Scientist: How does a small helical binder hold a surface that mixes greasy side chains with charged ones? The target is a cyclic nucleotide-binding domain-containing protein from Myxococcota.

Target: MISTVERVLFLKGVDFFTEIPSELLVSVARLAVEERFDTGAVVLREGDEGDCLYLVVEGRVAVVFEGREVAHLGPKECIGEMSLLDAEPRSATVVASDPTLCLRVDREPFHDLLAEHPELARGLISVLSRRLRTMLRDQRQTLV

Starting binder: SEEELEEIIETAEILARAWRAAIVELIRQFRRSGGGEDDDKREYRIRRYVRWLAGLQELLERLRRRKRRLRRRR

Backbone model:
């Protein structure tokens, strides 16, 4: 079982949480639930209701889209993070490639934090702003 | 505070517009490119970005609701 301190240190290394104030990361760490997946287990299935995200602590997962593996995710990478914000169906299937340990953060407890702490919203907006700038930079490099 | 919330909302609105414009350009680039396994990876990447925009729009709706509630409690 991963301690709250270890979870906070882990969360600080996850891109989606990098702009979240440390005191709020403690709250996120307390919400998190450990979940293990054997090799071949479906972590989430395309079309299902999205009600949580998963953070890979150990192991590796494959993202399957249109019958093909389109991405692989390992430690400190996040699966389905936008399901914390909206109720849209899962957009791809994710399968454990190795024995995998995840931290799960459920949408409802996260929404309670968001309602009480506008700073959380500012942090998420900052992360999305950085992701946009990265995307635009990559596009320009392709054109040059 | 209500002023702080308004600033957060304005920032998110600007970001959402910029994000939408970037996605439109990515879709244009995808349509110019052809075939194969790279198409599935590119399509999945575009879907991720569209999903991130949807999440930002939902966050905006929540912030706007919170702002309306603060005004009524006055």
């Amino acid at each position: 079982m991963i301690s709250t301190v270890e979870r906070v240190l882990f969360l600080k290394g996850v891109d989606f949480f990098t702009e979240i104030p440390s005191e709020l990361l403690v709250s996120v760490a307390r919400l998190a639930v450990e979940e293990r997946f054997d090799t071949g287990a479906v972590v989430l299935r395309e079309g299902d209701e999205g009600d949580c995200l998963y953070l890979v602590v150990e192991g590796r997962v494959a993202v399957v889209f249109e019958g093909r593996e389109v991405a692989h995710l390992g430690p400190k990478e996040c699966i389905g993070e936008m399901s914390l914000l909206d109720a849209e169906p899962r957009s791809a299937t994710v399968v454990a490639s190795d024995p995998t340990l995840c931290l799960r953060v459920d949408r409802e407890p996260f929404h309670d934090l968001l309602a009480e702490h506008p700073e959380l919203a500012r942090g998420l907006i900052s992360v999305l702003s950085r992701r946009l700038r990265t995307m635009l930079r990559d596009q320009r490099q392709t054109l040059v | 505070s209500e002023e702080e919330l308004e600033e957060i909302i304005e920032t998110a609105e600007i970001l959402a517009r910029a994000w939408r414009a970037a996605i439109v350009e990515l879709i244009r680039q995808f349509r110019r490119s052809g075939g194969g396994e790279d198409d599935d990876k590119r399509e999945y990447r575009i879907r991720r970005y569209v999903r991130w925009l949807a999440g930002l729009q939902e966050l905006l709706e929540r912030l706007r609701r919170r702002k309306r509630r603060l005004r009524r409690r006055r």

Colleague: It has to cover nonpolar surface without stranding charges away from water. Binder helix 1 lies along the target's helical stretch from P118 to Q139, while helix 2 runs from the strands bearing target F65 and V70, past M82 and D86, to H111. All structures and binding outcomes here are computed, not measured. Each step is compared with the reference, the best design so far.

Scientist: After L26R+K41Q+Y44H, does predicted binding go down?

Colleague: Yes, sharply, and no reliable pose emerges. In the reference, L26 on helix 1 touches target Q139, while on helix 2, K41 meets target V70 and Y44 nestles among V63, F65, V70 and A92. A more polar ring may suit that patch poorly, but this step cannot separate the substitutions.

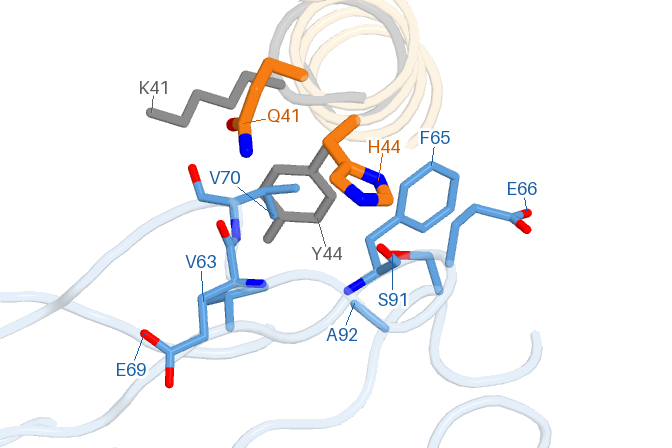
Y44H and K41Q, overlaid on the earlier pose near target V63, F65 and V70, with old side chains gray, new ones orange and target residues blue. Throughout, dashed lines are the polar contacts of just the one model drawn; the text follows the consensus of the predictions, so the two can differ.

Scientist: Does A22P+Y49I+R51K give better predicted affinity than the reference?

Colleague: No, far poorer, with no dependable placement. On helix 2, Y49 originally leans on target M135, and R51 pairs with D86 and hydrogen-bonds to S83. A22 only grazes the target, but proline there could disrupt helix 1. Any of them might be responsible.

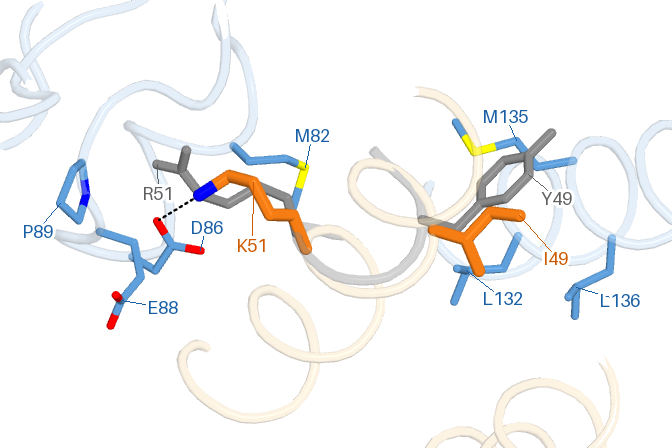
R51K and Y49I with target M82, D86 and M135.

Scientist: Is W52R predicted to be an improvement?

Colleague: No, a large setback, and the pose becomes uncertain. W52 on helix 2 lies against target M82, L128 and R131. Arginine would put a positive charge beside nonpolar side chains and another arginine, which plausibly explains it.

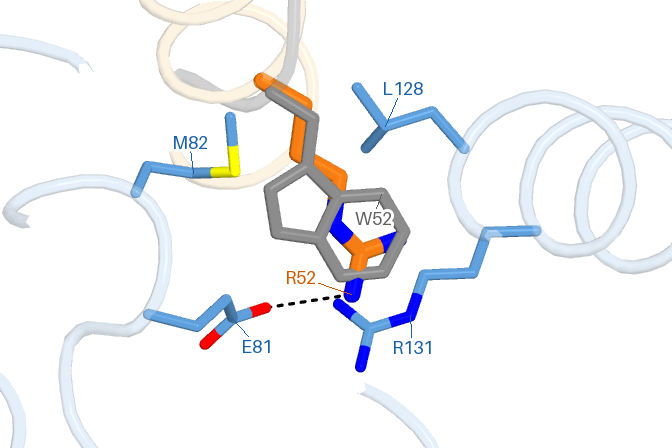
W52R with target M82, L128 and R131.

Scientist: With E4L+L56R+R62H, is binding expected to drop?

Colleague: Yes, steeply, leaving no trustworthy pose. E4 on helix 1 forms a salt bridge with target R122 in the reference. On helix 2, L56 rests on target L128 and R62 hydrogen-bonds to H111. Burying a charge at 56 is one suspect among these changes.

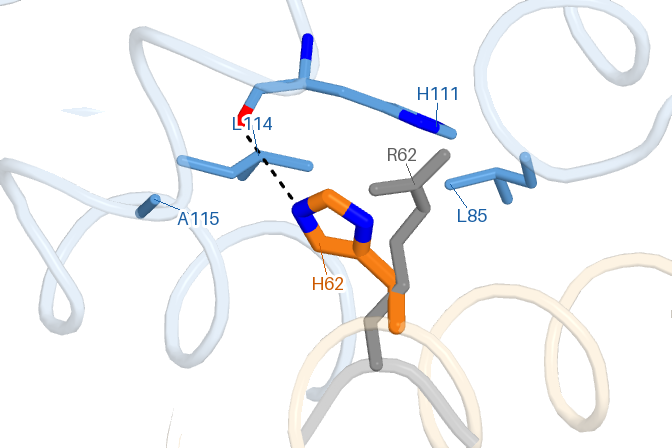
R62H with target H111, L114 and A115.

Scientist: Does Y44H alone raise predicted affinity?

Colleague: No, it falls greatly, again without a reliable pose. This substitution is therefore enough to undo the modelled complex. Histidine is probably too small and polar for the patch around target V63, F65 and V70.

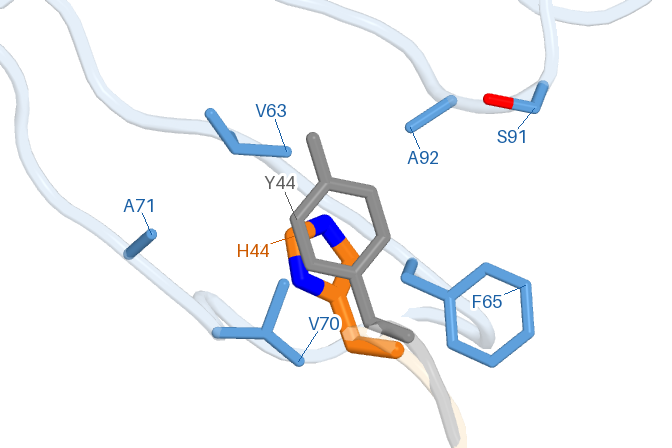
Y44H, overlaid on the earlier pose, with target V63, F65, V70 and A92.

Scientist: Is Y44D+L59Y a predicted advance on the reference?

Colleague: No, it is far worse, and the binder has no settled position. Aspartate brings charge to that same nonpolar patch. L59 on helix 2 fits among target L114, A121 and I125, where tyrosine may be too bulky. Either could be at fault.

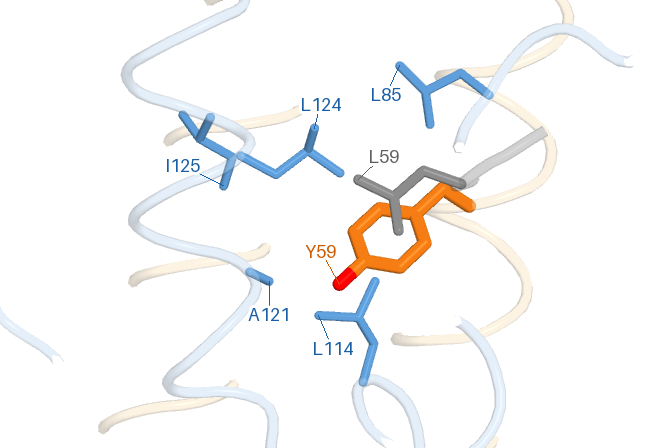
L59Y with target L114, A121 and I125.

Scientist: Does predicted binding weaken after Y44F?

Colleague: No, it stays level, so the reference keeps tyrosine. Phenylalanine covers the same target residues, V63, F65, V70 and A92. The hydrophobic ring appears to matter, and the hydroxyl seems dispensable.

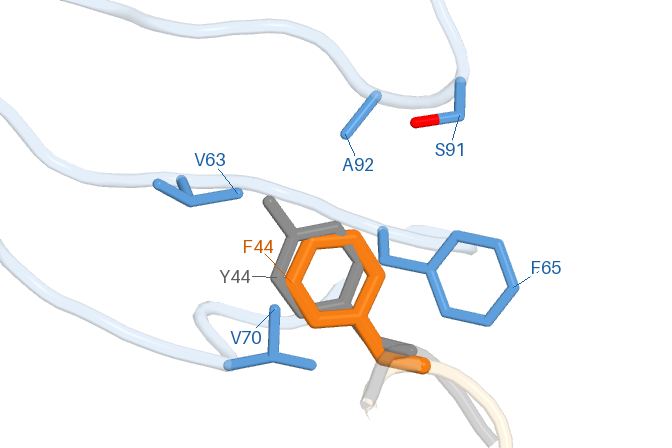
Y44F with target V63, F65, V70 and A92.

Scientist: Does R51D give better predicted affinity?

Colleague: Yes, and it becomes the reference. Arginine's contacts with target M82 and E88, its hydrogen bonds to S83 and the P89 backbone, and its salt bridge with D86 all go. Aspartate instead hydrogen-bonds to target S91, and binder A22 settles against target M135. A shorter side chain may let the helices seat better, though the contacts alone don't explain the gain.

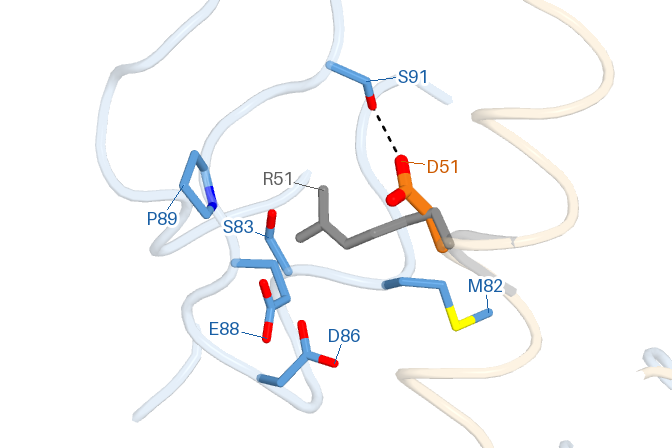
R51D with target D86, E88 and S91.

Scientist: Is I8K+L26K predicted to improve on that reference?

Colleague: No, it is a step backward. On helix 1, K8 still touches target R122, as isoleucine does, but brings like charges together. K26 keeps leucine's contact with target M135 and loses Q139. Either lysine could account for the decline.

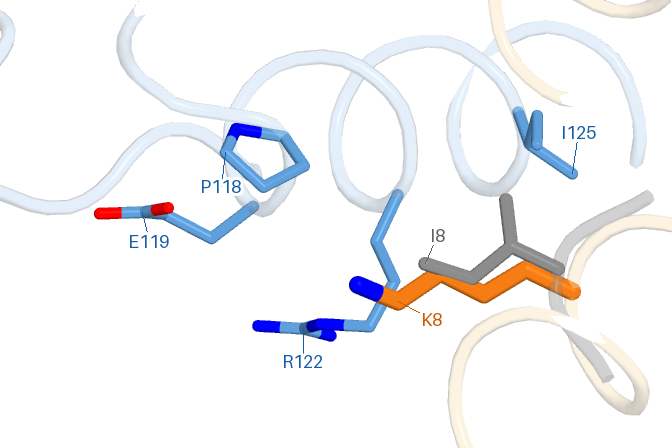
I8K with target P118, R122 and I125.

Scientist: After W52Q+A54R, does predicted binding fall?

Colleague: No, it rises, and both are carried forward. Q52 retains tryptophan's packing against target M82 and L128 and hydrogen-bonds to R131. Being neutral, glutamine can perhaps partner that arginine where R52 would repel it. Position 54, also on helix 2, only brushes target D86 before and after, and binder L15 loses contact with target L132. Neither substitution can take sole credit.

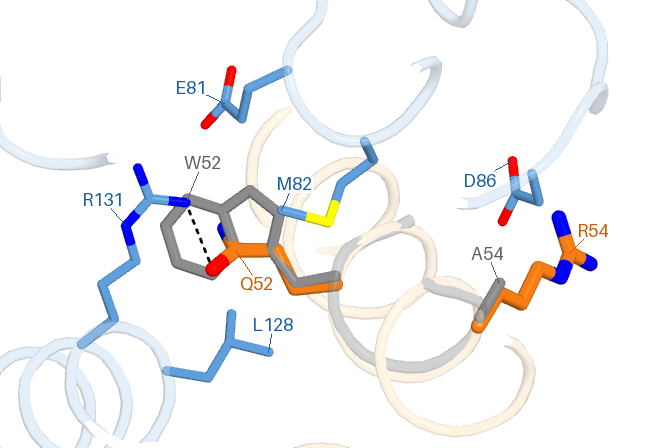
W52Q and A54R with target M82, D86, L128 and R131.

Scientist: Does T11M+L63W strengthen predicted affinity?

Colleague: No, it is much poorer. M11 on helix 1 now presses on target I125, which threonine hardly reaches, and W63 on helix 2 adds I125 to leucine's contact with A121. Meanwhile binder A12 and L15 lose target I125, and L59 loses A121. The larger side chains seem to displace existing packing.

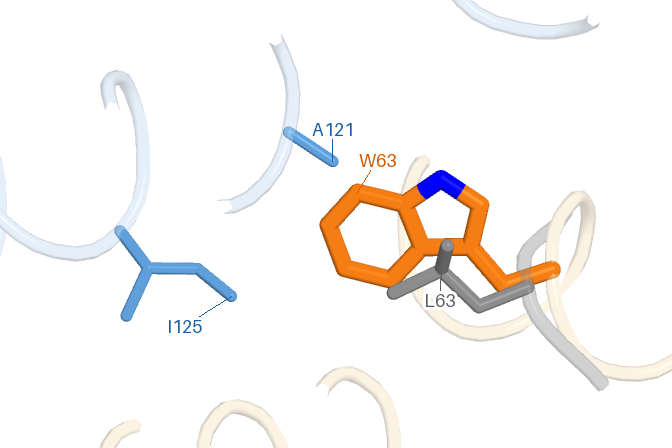
L63W with target A121 and I125.

Scientist: Is L15R+K41H expected to improve on the reference?

Colleague: No, it is a large step back. L15 on helix 1 covers target I125, L128 and S129, whereas arginine keeps only S129, with a hydrogen bond. H41 still meets target V70, but binder W19 loses its hydrogen bond to the target L128 backbone. Lost nonpolar cover at 15 is a plausible cause, though not isolated.

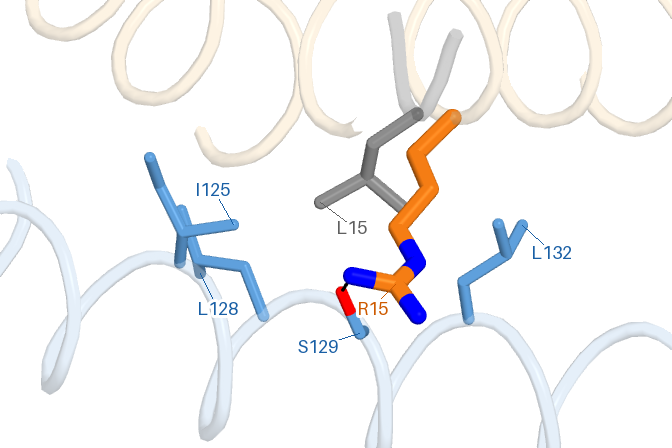
L15R with target I125, L128 and S129.

Scientist: Does G55R lower predicted binding?

Colleague: Yes, severely, and no convincing pose remains. G55 on helix 2 skims target M82, L85 and D86. Although arginine could in principle pair with D86, there is probably no room for it where the helix passes so close.

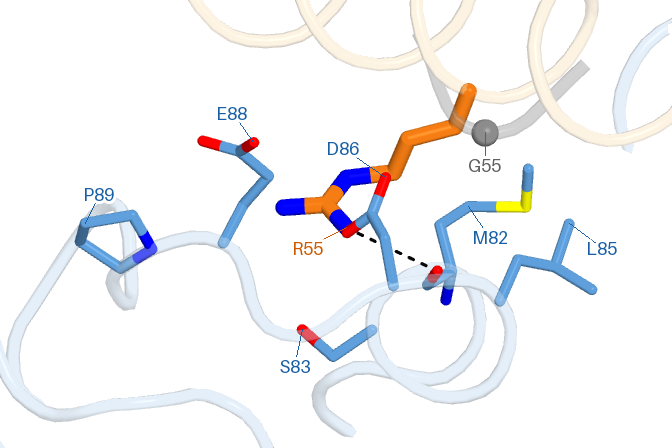
G55R with target M82, L85 and D86.

Scientist: Does Y44V give higher predicted affinity than the reference?

Colleague: No, lower. Valine keeps target F65 and V70 but cannot reach V63 or A92. Alongside the histidine and phenylalanine results, this suggests the position needs both size and nonpolar character.

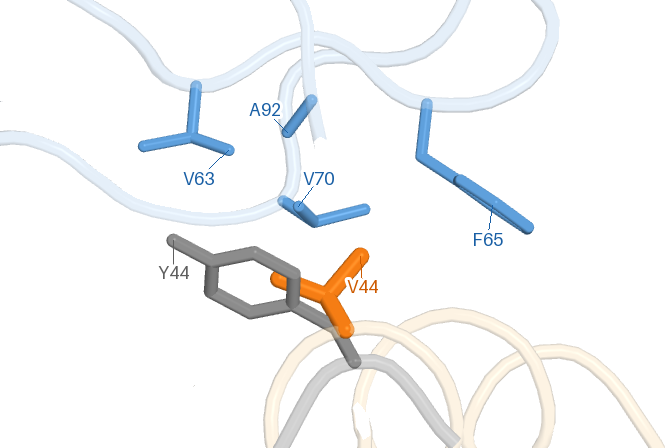
Y44V with target V63, F65, V70 and A92.

Scientist: Is E7V+L15I+L26I a predicted improvement?

Colleague: No, it does worse. All lie on helix 1. Position 7 loses a faint contact with target R122, and I26 keeps M135 and Q139. I15 holds target S129 but gives up I125 and L128, so leucine's shape may matter, although the other changes could contribute.

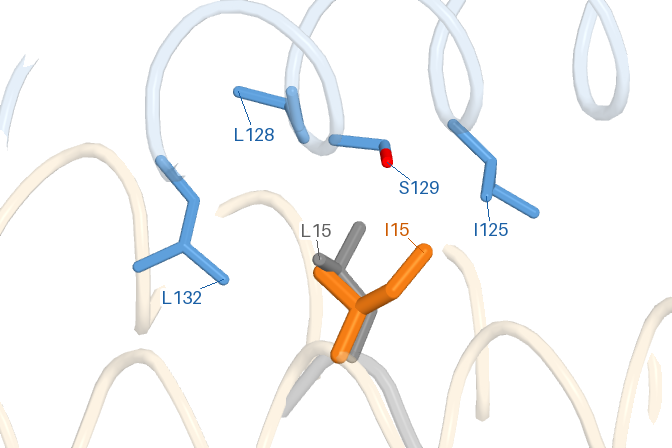
L15I with target I125, L128 and S129.

Scientist: With I8L+D40T+E58A, does predicted binding go down?

Colleague: No, it goes up, and this becomes the reference. Position 8 shifts from target P118 and R122 to A121, R122 and I125. On helix 2, T40 gives up the salt bridge with target R68 but still touches it and adds F65. A58 loses target L85 but removes a negative charge beside D86. Better packing and less repulsion are both plausible, and their shares are unknown.

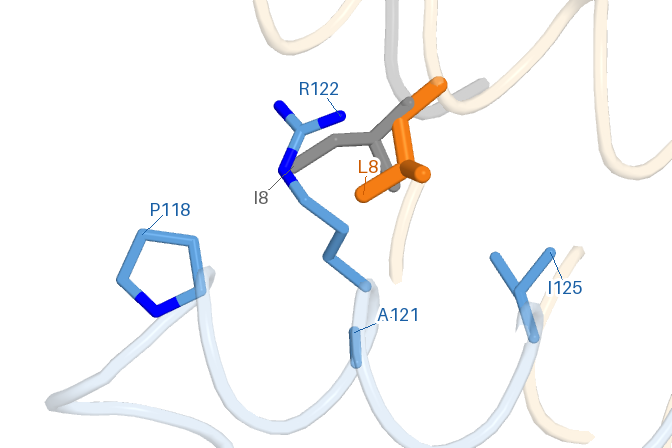
I8L with target P118, A121, R122 and I125.

Scientist: Does L26A+E61R give better predicted affinity?

Colleague: No, about equal, so neither is kept. Alanine scarcely reaches leucine's partners, target M135 and Q139. Position 61 on helix 2, previously without a stable contact, gains a salt bridge with target D86. The effects may cancel, or both may be small.

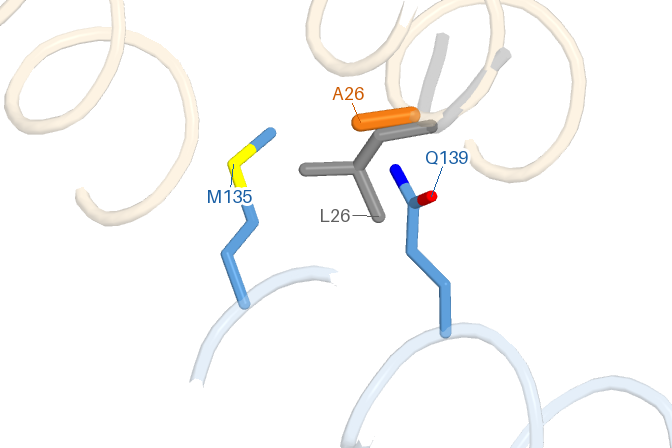
L26A with target M135 and Q139.

Scientist: Is D39A predicted to improve on the reference?

Colleague: No, it is roughly equal and is not kept. Neither side chain at this helix 2 position makes lasting contact with the target, which fits the lack of change.

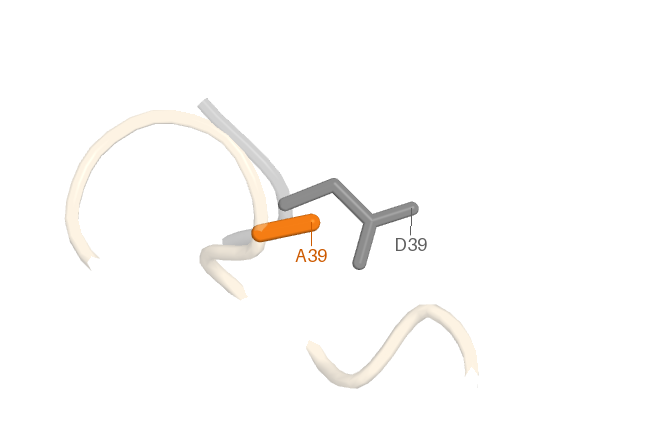
D39A, with no target residue close enough to be drawn.

Scientist: Which design comes out best overall?

Colleague: The one carrying I8L+D40T+R51D+W52Q+A54R+E58A. It has a confidently modelled interface and is predicted to bind far better than the start.

Final binder: SEEELEELIETAEILARAWRAAIVELIRQFRRSGGGEDDTKREYRIRRYVDQLRGLQALLERLRRRKRRLRRRR

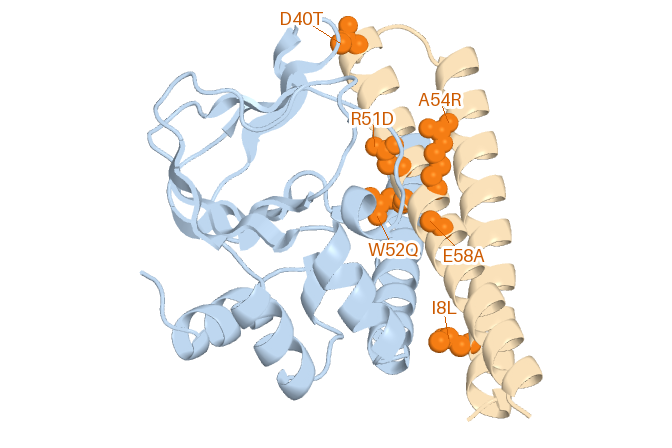
The whole final complex, with the target pale blue, the binder pale orange and side chains that differ from the start as orange spheres.

Scientist: What does this target want from a binder?

Colleague: The predictions favor a large hydrophobic ring, tyrosine or phenylalanine, at binder 44, against target V63, F65, V70 and A92. They also favor modest nonpolar side chains along the target's helices, with binder L8, A12 and L59 around I125, and L15 and L56 on L128. That evidence comes from combined substitutions or retained contacts, as does the case for binder W19 beside target L132 and M135.

Near the target's polar groups, they favor aspartate at binder 51 for S91 and glycine at 55. Glutamine at 52 for target R131 and alanine at 58 beside D86 also appear in the best design, though each arrives with other changes.

They disfavor histidine or valine at 44 and arginine at 52 or 55. Less certainly, they argue against positive charge at 8, 15 or 56 and extra bulk at 11, 59 or 63. A salt bridge is no guarantee of better predicted binding here, and fit appears to count for more.